# Minibinder substitutions at a histidine-rich site on an auxin-binding protein

The site on this auxin-binding protein from a Gammaproteobacteria bacterium posed a mixed chemical problem. Its strands and loops presented histidines, methionines, arginines and exposed backbone, so a helical binder had to cover nonpolar surface without stranding the polar groups within it.

Target sequence: MFLMNPAAGDAAETSDGSTPVDSEQGLFKVSYRSSLEPIVINEMHEWVLHVSTPDGQAVDDASISIAGGMPAHNHGLPTNPQVTENLGNGSYRVEGLRFHMRGDWEIVIDISAGEQADRVRIAIRL

Starting binder, 88 residues: SPEALRELLERVRGYMRQFERQARQASPENRQIANRMMGYVRGFMRKYERNGSLSDEEVEILKADLLFLYGLLFDDPAGLEAFARELQ

A model of the two together, with the target as the first chain:
């Protein structure tokens, strides 16, 4: 029982979503805005994702899939979030977000545009 | 306590039969969601059968999954509150 919780447990930056996160191969930058600020446990809500290139150009032709869960427990999301609308200028509406309990969640976003494909992981601490 | 956990898991078998029946009558969307969540509950049940235990955190997740399933499958706010108390 130590006061020294691993600071490394905070390596995955959890933020308000406005700071873009680089995709794993560096092909895209992704930020999000939640319709709930703060996110409320077990409330269905939506996000707006913004997808850009490393140079800041909006990516308007992305095919996006969303998954997630609590990786420490090999437990997925209770719902099936989906992109429901391409809003233009690199923005995409995602409906069906719901986190049914407190915990360390991860949202996994797979992005395909033209011949490029990449993945972003977003940490959500609730 | 080990005895409380054993009693909980015995009740979970009954809850799961009830949820399975109700899911067959649910909308296609809710049935898909319920089936996935019941899969996680079955995972906890199998782990308990194999190891004889679950961690406190795993018990919290199990209870949250059961509450989610009840709320999804039954349109009964008072029943949901009673169910939550039963899980305590």
């Amino acid at each position: 029982m130590f006061l020294m919780n691993p600071a490394a447990g905070d390596a995955a930056e959890t933020s308000d979503g406005s700071t873009p996160v680089d995709s794993e191969q560096g092909l895209f930058k992704v930020s999000y805005r939640s319709s709930l600020e703060p996110i409320v446990i077990n409330e269905m809500h939506e996000w707006v994702l913004h997808v850009s290139t490393p140079d800041g150009q909006a990516v308007d032709d992305a095919s996006i899939s969303i998954a997630g869960g609590m990786p420490a427990h090999n437990h997925g999301l209770p719902t099936n979030p989906q992109v429901t609308e391409n809003l233009g200028n690199g923005s995409y509406r995602v409906e069906g977000l719901r986190f049914h309990m407190r915990g360390d969640w991860e949202i996994v976003i797979d992005i395909s545009a033209g011949e490029q494909a990449d993945r972003v992981r977003i940490a959500i601490r609730l | 306590s080990p005895e409380a956990l054993r009693e909980l898991l015995e009740r979970v078998r009954g809850y799961m039969r009830q949820f399975e029946r109700q899911a067959r009558q649910a909308s296609p969307e809710n049935r898909q969601i319920a089936n996935r969540m019941m899969g996680y509950v079955r995972g906890f049940m199998r782990k308990y059968e194999r190891n004889g235990s679950l961690s406190d955190e795993e018990v919290e997740i199990l209870k949250a999954d059961l509450l989610f399933l009840y709320g999804l499958l039954f349109d009964d706010p008072a029943g949901l509150e009673a169910f939550a108390r039963e899980l305590q």

All structures and outcomes were computed, and none was measured. Each variant was built on the baseline, the best design up to that point, and compared with it.

## Glu57→Ala and Ala64→Ser

On the binder's third helix, Glu57 hydrogen-bonded to target His73, and Ala64 rested against target Met101. Together, the substitutions were predicted to reduce affinity. Ala57 only grazed His73, while Ser64 stayed against Met101. Either the lost hydrogen bond or a hydroxyl beside a nonpolar side chain could have been responsible.

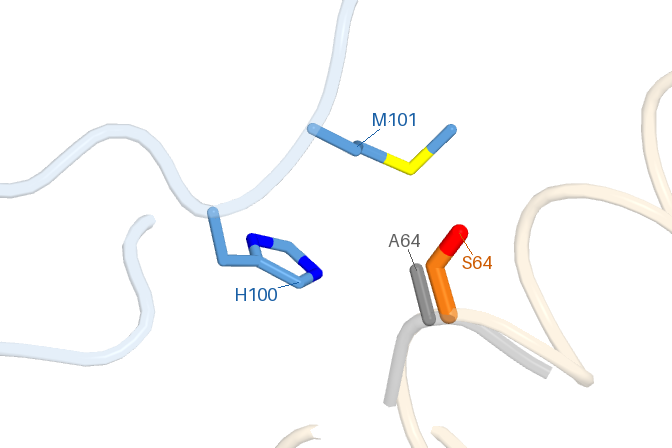
Ala64→Ser near target His100 and Met101, with the old side chain gray, the new one orange and target residues blue. These views use one predicted model apiece and draw its polar contacts as dashes; the discussion ignores those that don't recur across predictions.

## Asp65→Glu

Binder Asp65, also on the third helix, lay against target His75 and hydrogen-bonded to it and to His100. Glutamate was predicted to make a far poorer binder. The variant could not be placed reliably on the target. Since the charge was unchanged, the extra methylene probably pushed the carboxylate out of register with the histidines.

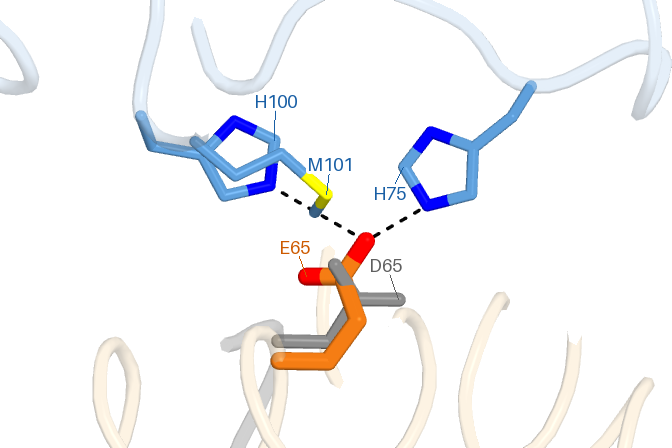
Asp65→Glu near target His75, His100 and Met101.

## Ile61→Leu

Binder Ile61 sat among target Met70, His73, His75 and Met101. The leucine variant was modelled as a tighter binder and became the baseline. Leu61 kept the same partners, while binder Glu60 gained contact with target Met101 and a salt bridge to Arg102. Binder Ala64 lost contact with Met101, and binder Phe68 with His100. Moving the side-chain branch away from the backbone may have let the helix settle more favorably.

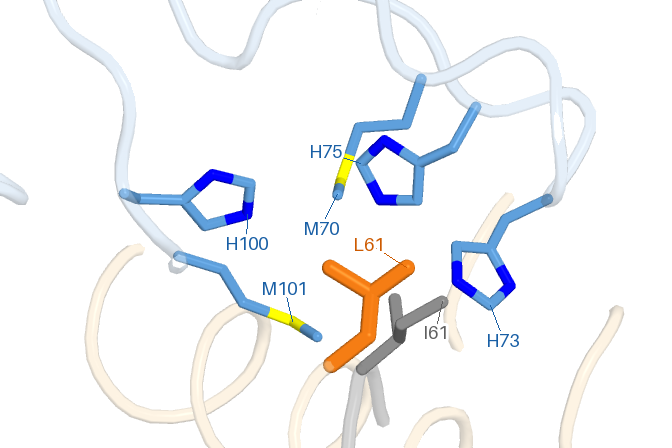
Ile61→Leu among target Met70, His73, His75, His100 and Met101.

## Arg11→Ala and Gly71→Asp

Neither Arg11, on the binder's first helix, nor Gly71, on its third, had a lasting contact with the target. The variant was predicted to outperform the baseline, and both substitutions were carried forward. Asp71 formed a salt bridge with target Arg98, while Ala11 remained outside the interface. The new charge pair was the likelier cause, although neither substitution was tested alone.

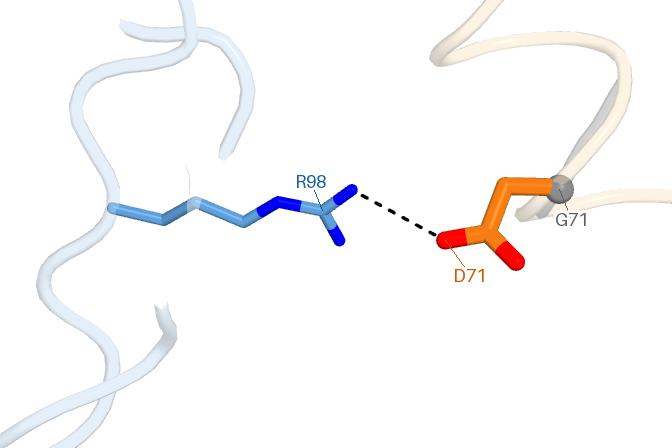
Gly71→Asp beside target Arg98.

## Met37→Asn and Phe68→Leu

Met37, on the binder's second helix, touched target His75 and Pro78, while binder Phe68 covered target Pro78, Thr79, Arg98 and His100. After these substitutions, the binder was expected to bind more loosely. Asn37 gave up His75 but hydrogen-bonded to the Pro78 backbone, and Leu68 no longer reached Thr79. Reduced nonpolar coverage at either position could have explained the result.

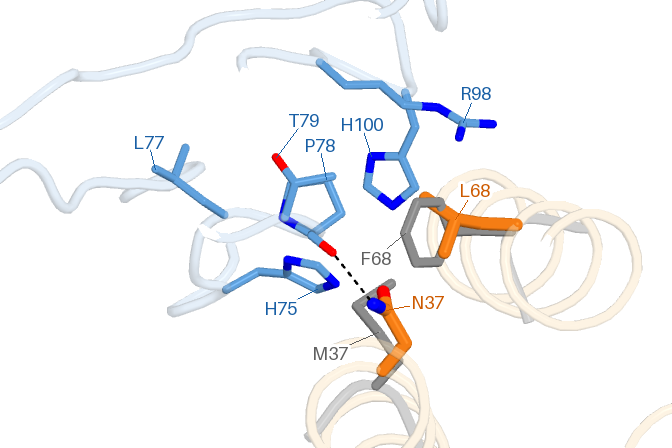
Met37→Asn and Phe68→Leu near target His75, Leu77, Pro78, Thr79, Arg98 and His100.

## Arg36→Lys and Phe68→Leu

Binder Arg36 hydrogen-bonded to target Asn80 and the backbone of Leu77 and Thr79, while binder Phe68 lay over the neighboring patch around Pro78. With both replaced, the target was predicted to be engaged less well. Lys36 preserved the arginine's hydrogen bonds, but Leu68 again missed Thr79. This pointed toward the loss of the broad aromatic ring, without clearing the lysine.

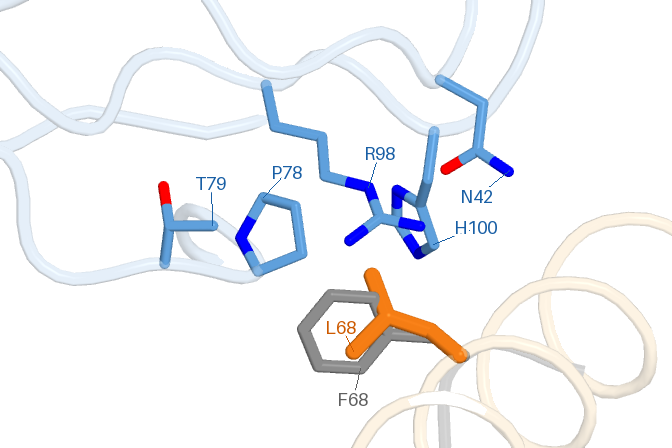
Phe68→Leu near target Asn42, Pro78, Thr79, Arg98 and His100.

## Ala64→Asn

In this baseline, binder Ala64 touched target His100. Asparagine was predicted to reduce affinity sharply. Asn64 lay against target Met101 instead, and the salt bridge from binder Glu60 to target Arg102 disappeared. A larger, polar side chain probably fitted badly where the helix ran close to the target.

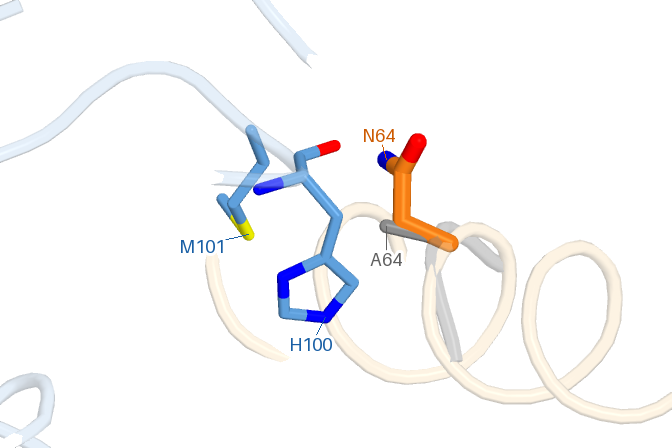
Ala64→Asn beside target His100 and Met101.

## Met37→Asn

Binder Met37, which touched target His75 and Pro78, was replaced on its own. This was predicted to leave binding essentially unchanged, and the baseline stood. Asn37 hydrogen-bonded to the Pro78 backbone, perhaps offsetting its lost contact with His75. Nearby, binder Tyr40 moved its backbone hydrogen bond from target Gly76 to Leu77, and binder Arg36 lost its bond to Leu77. The neutral result further implicated Leu68 in the earlier pairing.

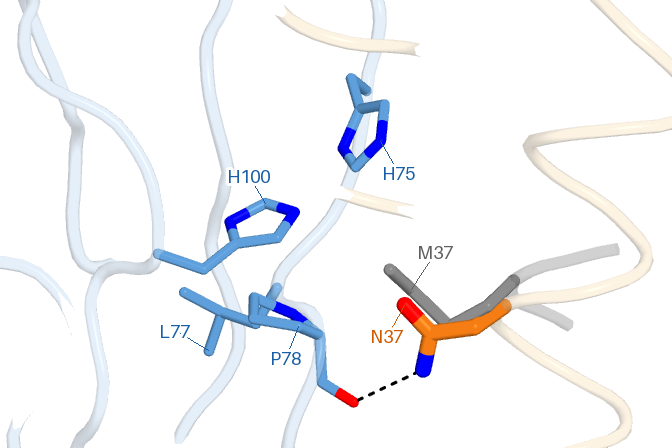
Met37→Asn near target His75, Leu77, Pro78 and His100.

## Pro2→Ala and Met37→Asn

Binder Pro2 lay outside the interface at the start of the first helix, while Met37 met target His75 and Pro78. The variant was modelled as binding about as tightly as the baseline and was not adopted. Asn37 again bonded to the Pro78 backbone. Ala2 made no persistent contact and appeared to add nothing.

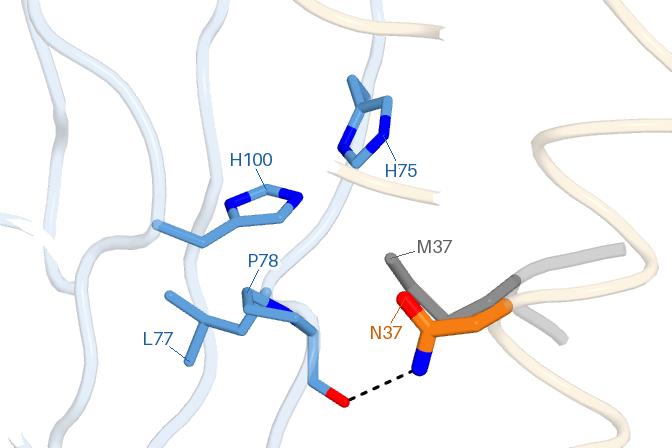
Met37→Asn, from the variant with Pro2→Ala, near target His75, Leu77, Pro78 and His100.

## Gln32→Thr and Met37→Gln

On the binder's second helix, Gln32 brushed target Asn80, and Met37 lay against target His75 and Pro78. The variant's predicted performance fell far below the baseline's. Thr32 lost touch with the target, and Gln37 left His75 and bonded to the Leu77 backbone. Binder Glu60 also lost its salt bridge to target Arg102. Polarity at position 37 was an unlikely sole cause, given the asparagine result, but the longer amide or threonine's weaker helix preference may have shifted the fit.

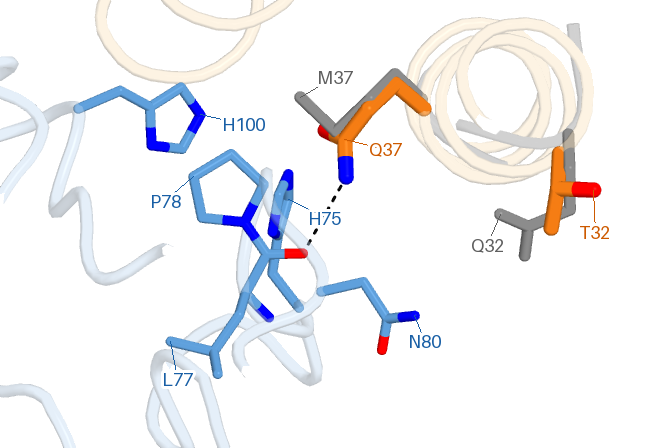
Gln32→Thr and Met37→Gln near target His75, Leu77, Pro78, Asn80 and His100.

## Asp65→Leu

Binder Asp65 linked target His75 and His100 through hydrogen bonds. After its replacement by leucine, the binder was expected to bind far more loosely. No dependable bound arrangement emerged. Leucine has a similar branched shape but cannot hydrogen-bond through its side chain. Together with the glutamate result, this suggested that the histidines needed both polarity and the proper reach.

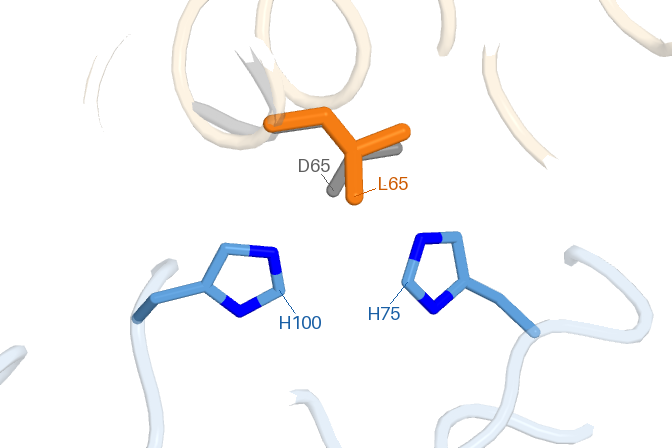
Asp65→Leu, overlaid on the baseline pose, near target His75 and His100.

## Glu57→Asp and Asp65→Glu

Binder Glu57 now simply rested against target His73, while Asp65 bonded to target His75 and His100. With the two acids exchanged, predicted engagement of the target was much worse. The binder's position was left uncertain. Glu65 had produced the same result alone, so little could be learned about Asp57.

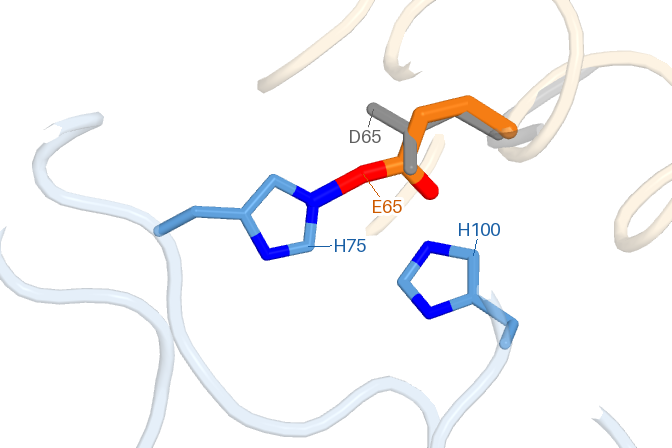
Asp65→Glu, from the variant with Glu57→Asp, near target His75 and His100.

## Ala64→Thr

Binder Ala64 presented only a methyl group to target His100. Threonine there was computed to be strongly affinity-reducing. Thr64 contacted target Met101 instead, while binder Arg36 lost its bonds to the target backbone and binder Met37 left His75. As with asparagine, added bulk and polarity appeared to disturb the seating of the binder.

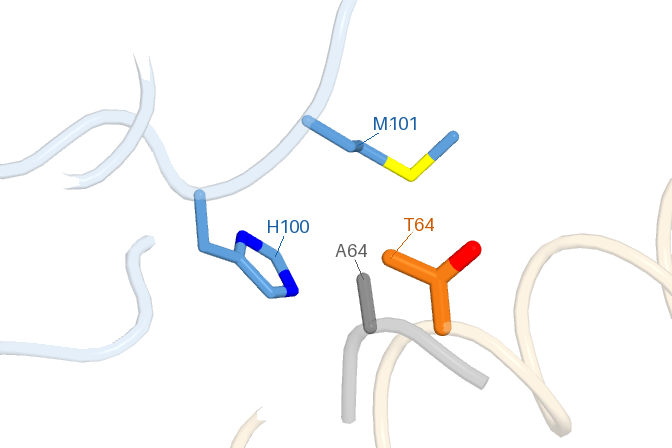
Ala64→Thr beside target His100 and Met101.

## Gly43→Gln

Gly43, on the binder's second helix, had no regular partner on the target. Glutamine was predicted to leave the binder neither better nor poorer, and it was not kept. Gln43 only skimmed target Asn74, suggesting a peripheral position with room to spare.

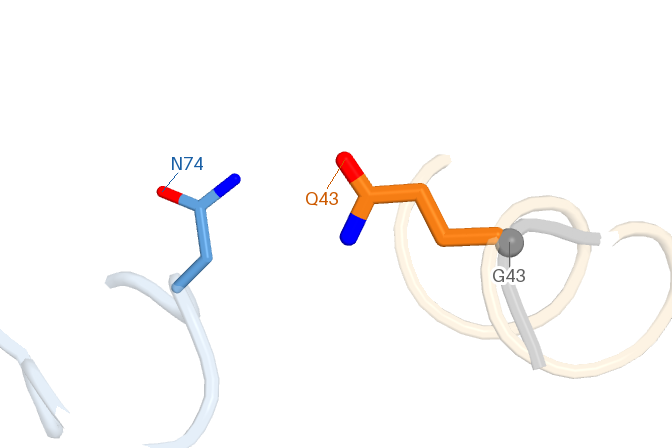
Gly43→Gln beside target Asn74.

## Tyr40→Phe

Tyr40, on the binder's second helix, lay across target His75 and Gly76 and hydrogen-bonded to the Gly76 backbone. The phenylalanine variant was modelled as a much looser binder. Its ring kept the same neighbors, but the hydrogen bond was gone and binder Met37 slipped off His75. The hydroxyl probably anchored the ring to the target's exposed backbone.

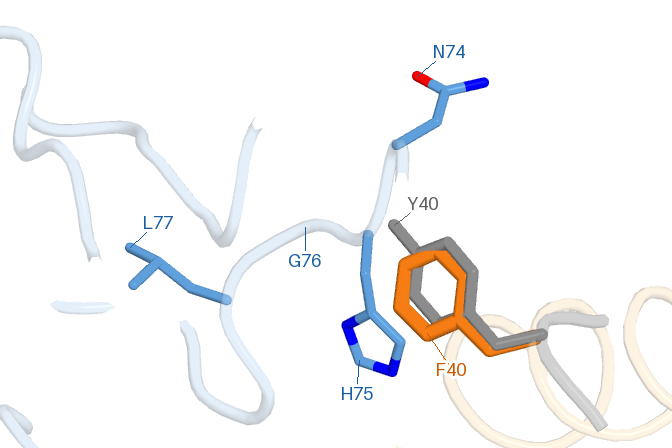
Tyr40→Phe near target Asn74, His75, Gly76 and Leu77.

## Tyr40→Gly and Glu57→Asp

Binder Tyr40 covered target His75 and Gly76, and binder Glu57 touched target His73. This variant was predicted to perform far worse than the baseline. Its placement on the target was unresolved. Glycine removed the ring as well as the hydroxyl and could have loosened the helix, which seemed explanation enough, though Asp57 may have contributed.

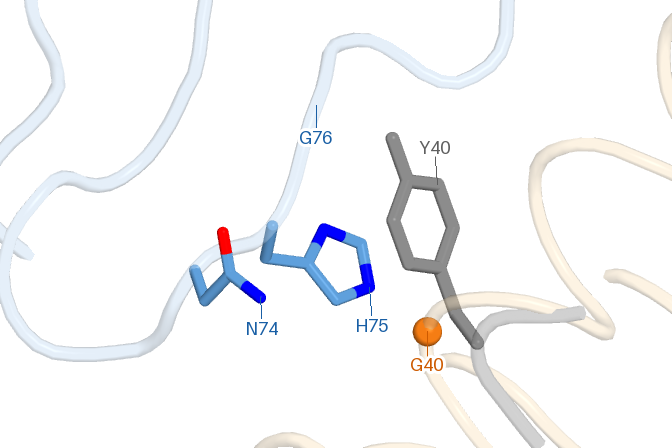
Tyr40→Gly near target Asn74, His75 and Gly76.

## Met37→Thr and Leu61→Ala

Binder Met37 touched target His75 and Pro78, while binder Leu61 filled the space among target Met70, His73, His75 and Met101. After these substitutions, binding was expected to be far looser. No credible complex was obtained. Alanine probably left that space underfilled, but its effect could not be separated from that of Thr37.

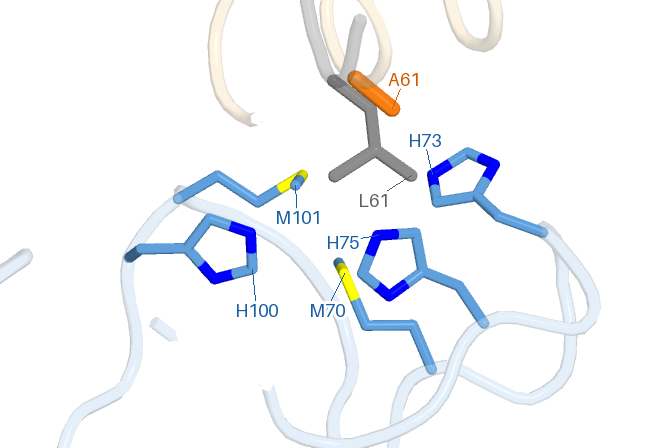
Leu61→Ala among target Met70, His73, His75, His100 and Met101.

## The resulting design

The best design carried Arg11→Ala, Ile61→Leu and Gly71→Asp. It was predicted to bind far better than the starting binder, with a confidently modelled interface.

Final sequence: SPEALRELLEAVRGYMRQFERQARQASPENRQIANRMMGYVRGFMRKYERNGSLSDEEVELLKADLLFLYDLLFDDPAGLEAFARELQ

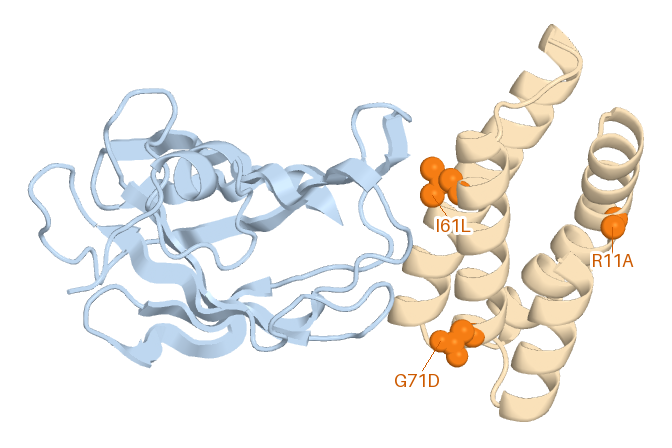
The final complex, with the target pale blue, the binder pale orange and side chains that differ from the start as orange spheres.

## What the predictions favored

The target called for precisely sized polar groups set within close packing. The clearest preferences on the binder were aspartate at 65 for target His75 and His100, tyrosine at 40 for the target's Gly76 backbone, and a small alanine at 64. Leucine at 61 suited the target's methionine and histidine cluster better than isoleucine.

Paired substitutions gave less direct support to phenylalanine at binder position 68, over target Pro78 and Thr79, and aspartate at 71, facing target Arg98. Binder Glu60 paired with target Arg102, Glu57 touched His73, and Arg36 bonded to the loop backbone, but their individual value was not established. Position 37 tolerated methionine or asparagine, and 43 tolerated glutamine.

The predictions argued most strongly against lengthening Asp65 or making it nonpolar, removing the Tyr40 hydroxyl, and placing larger polar side chains at 64.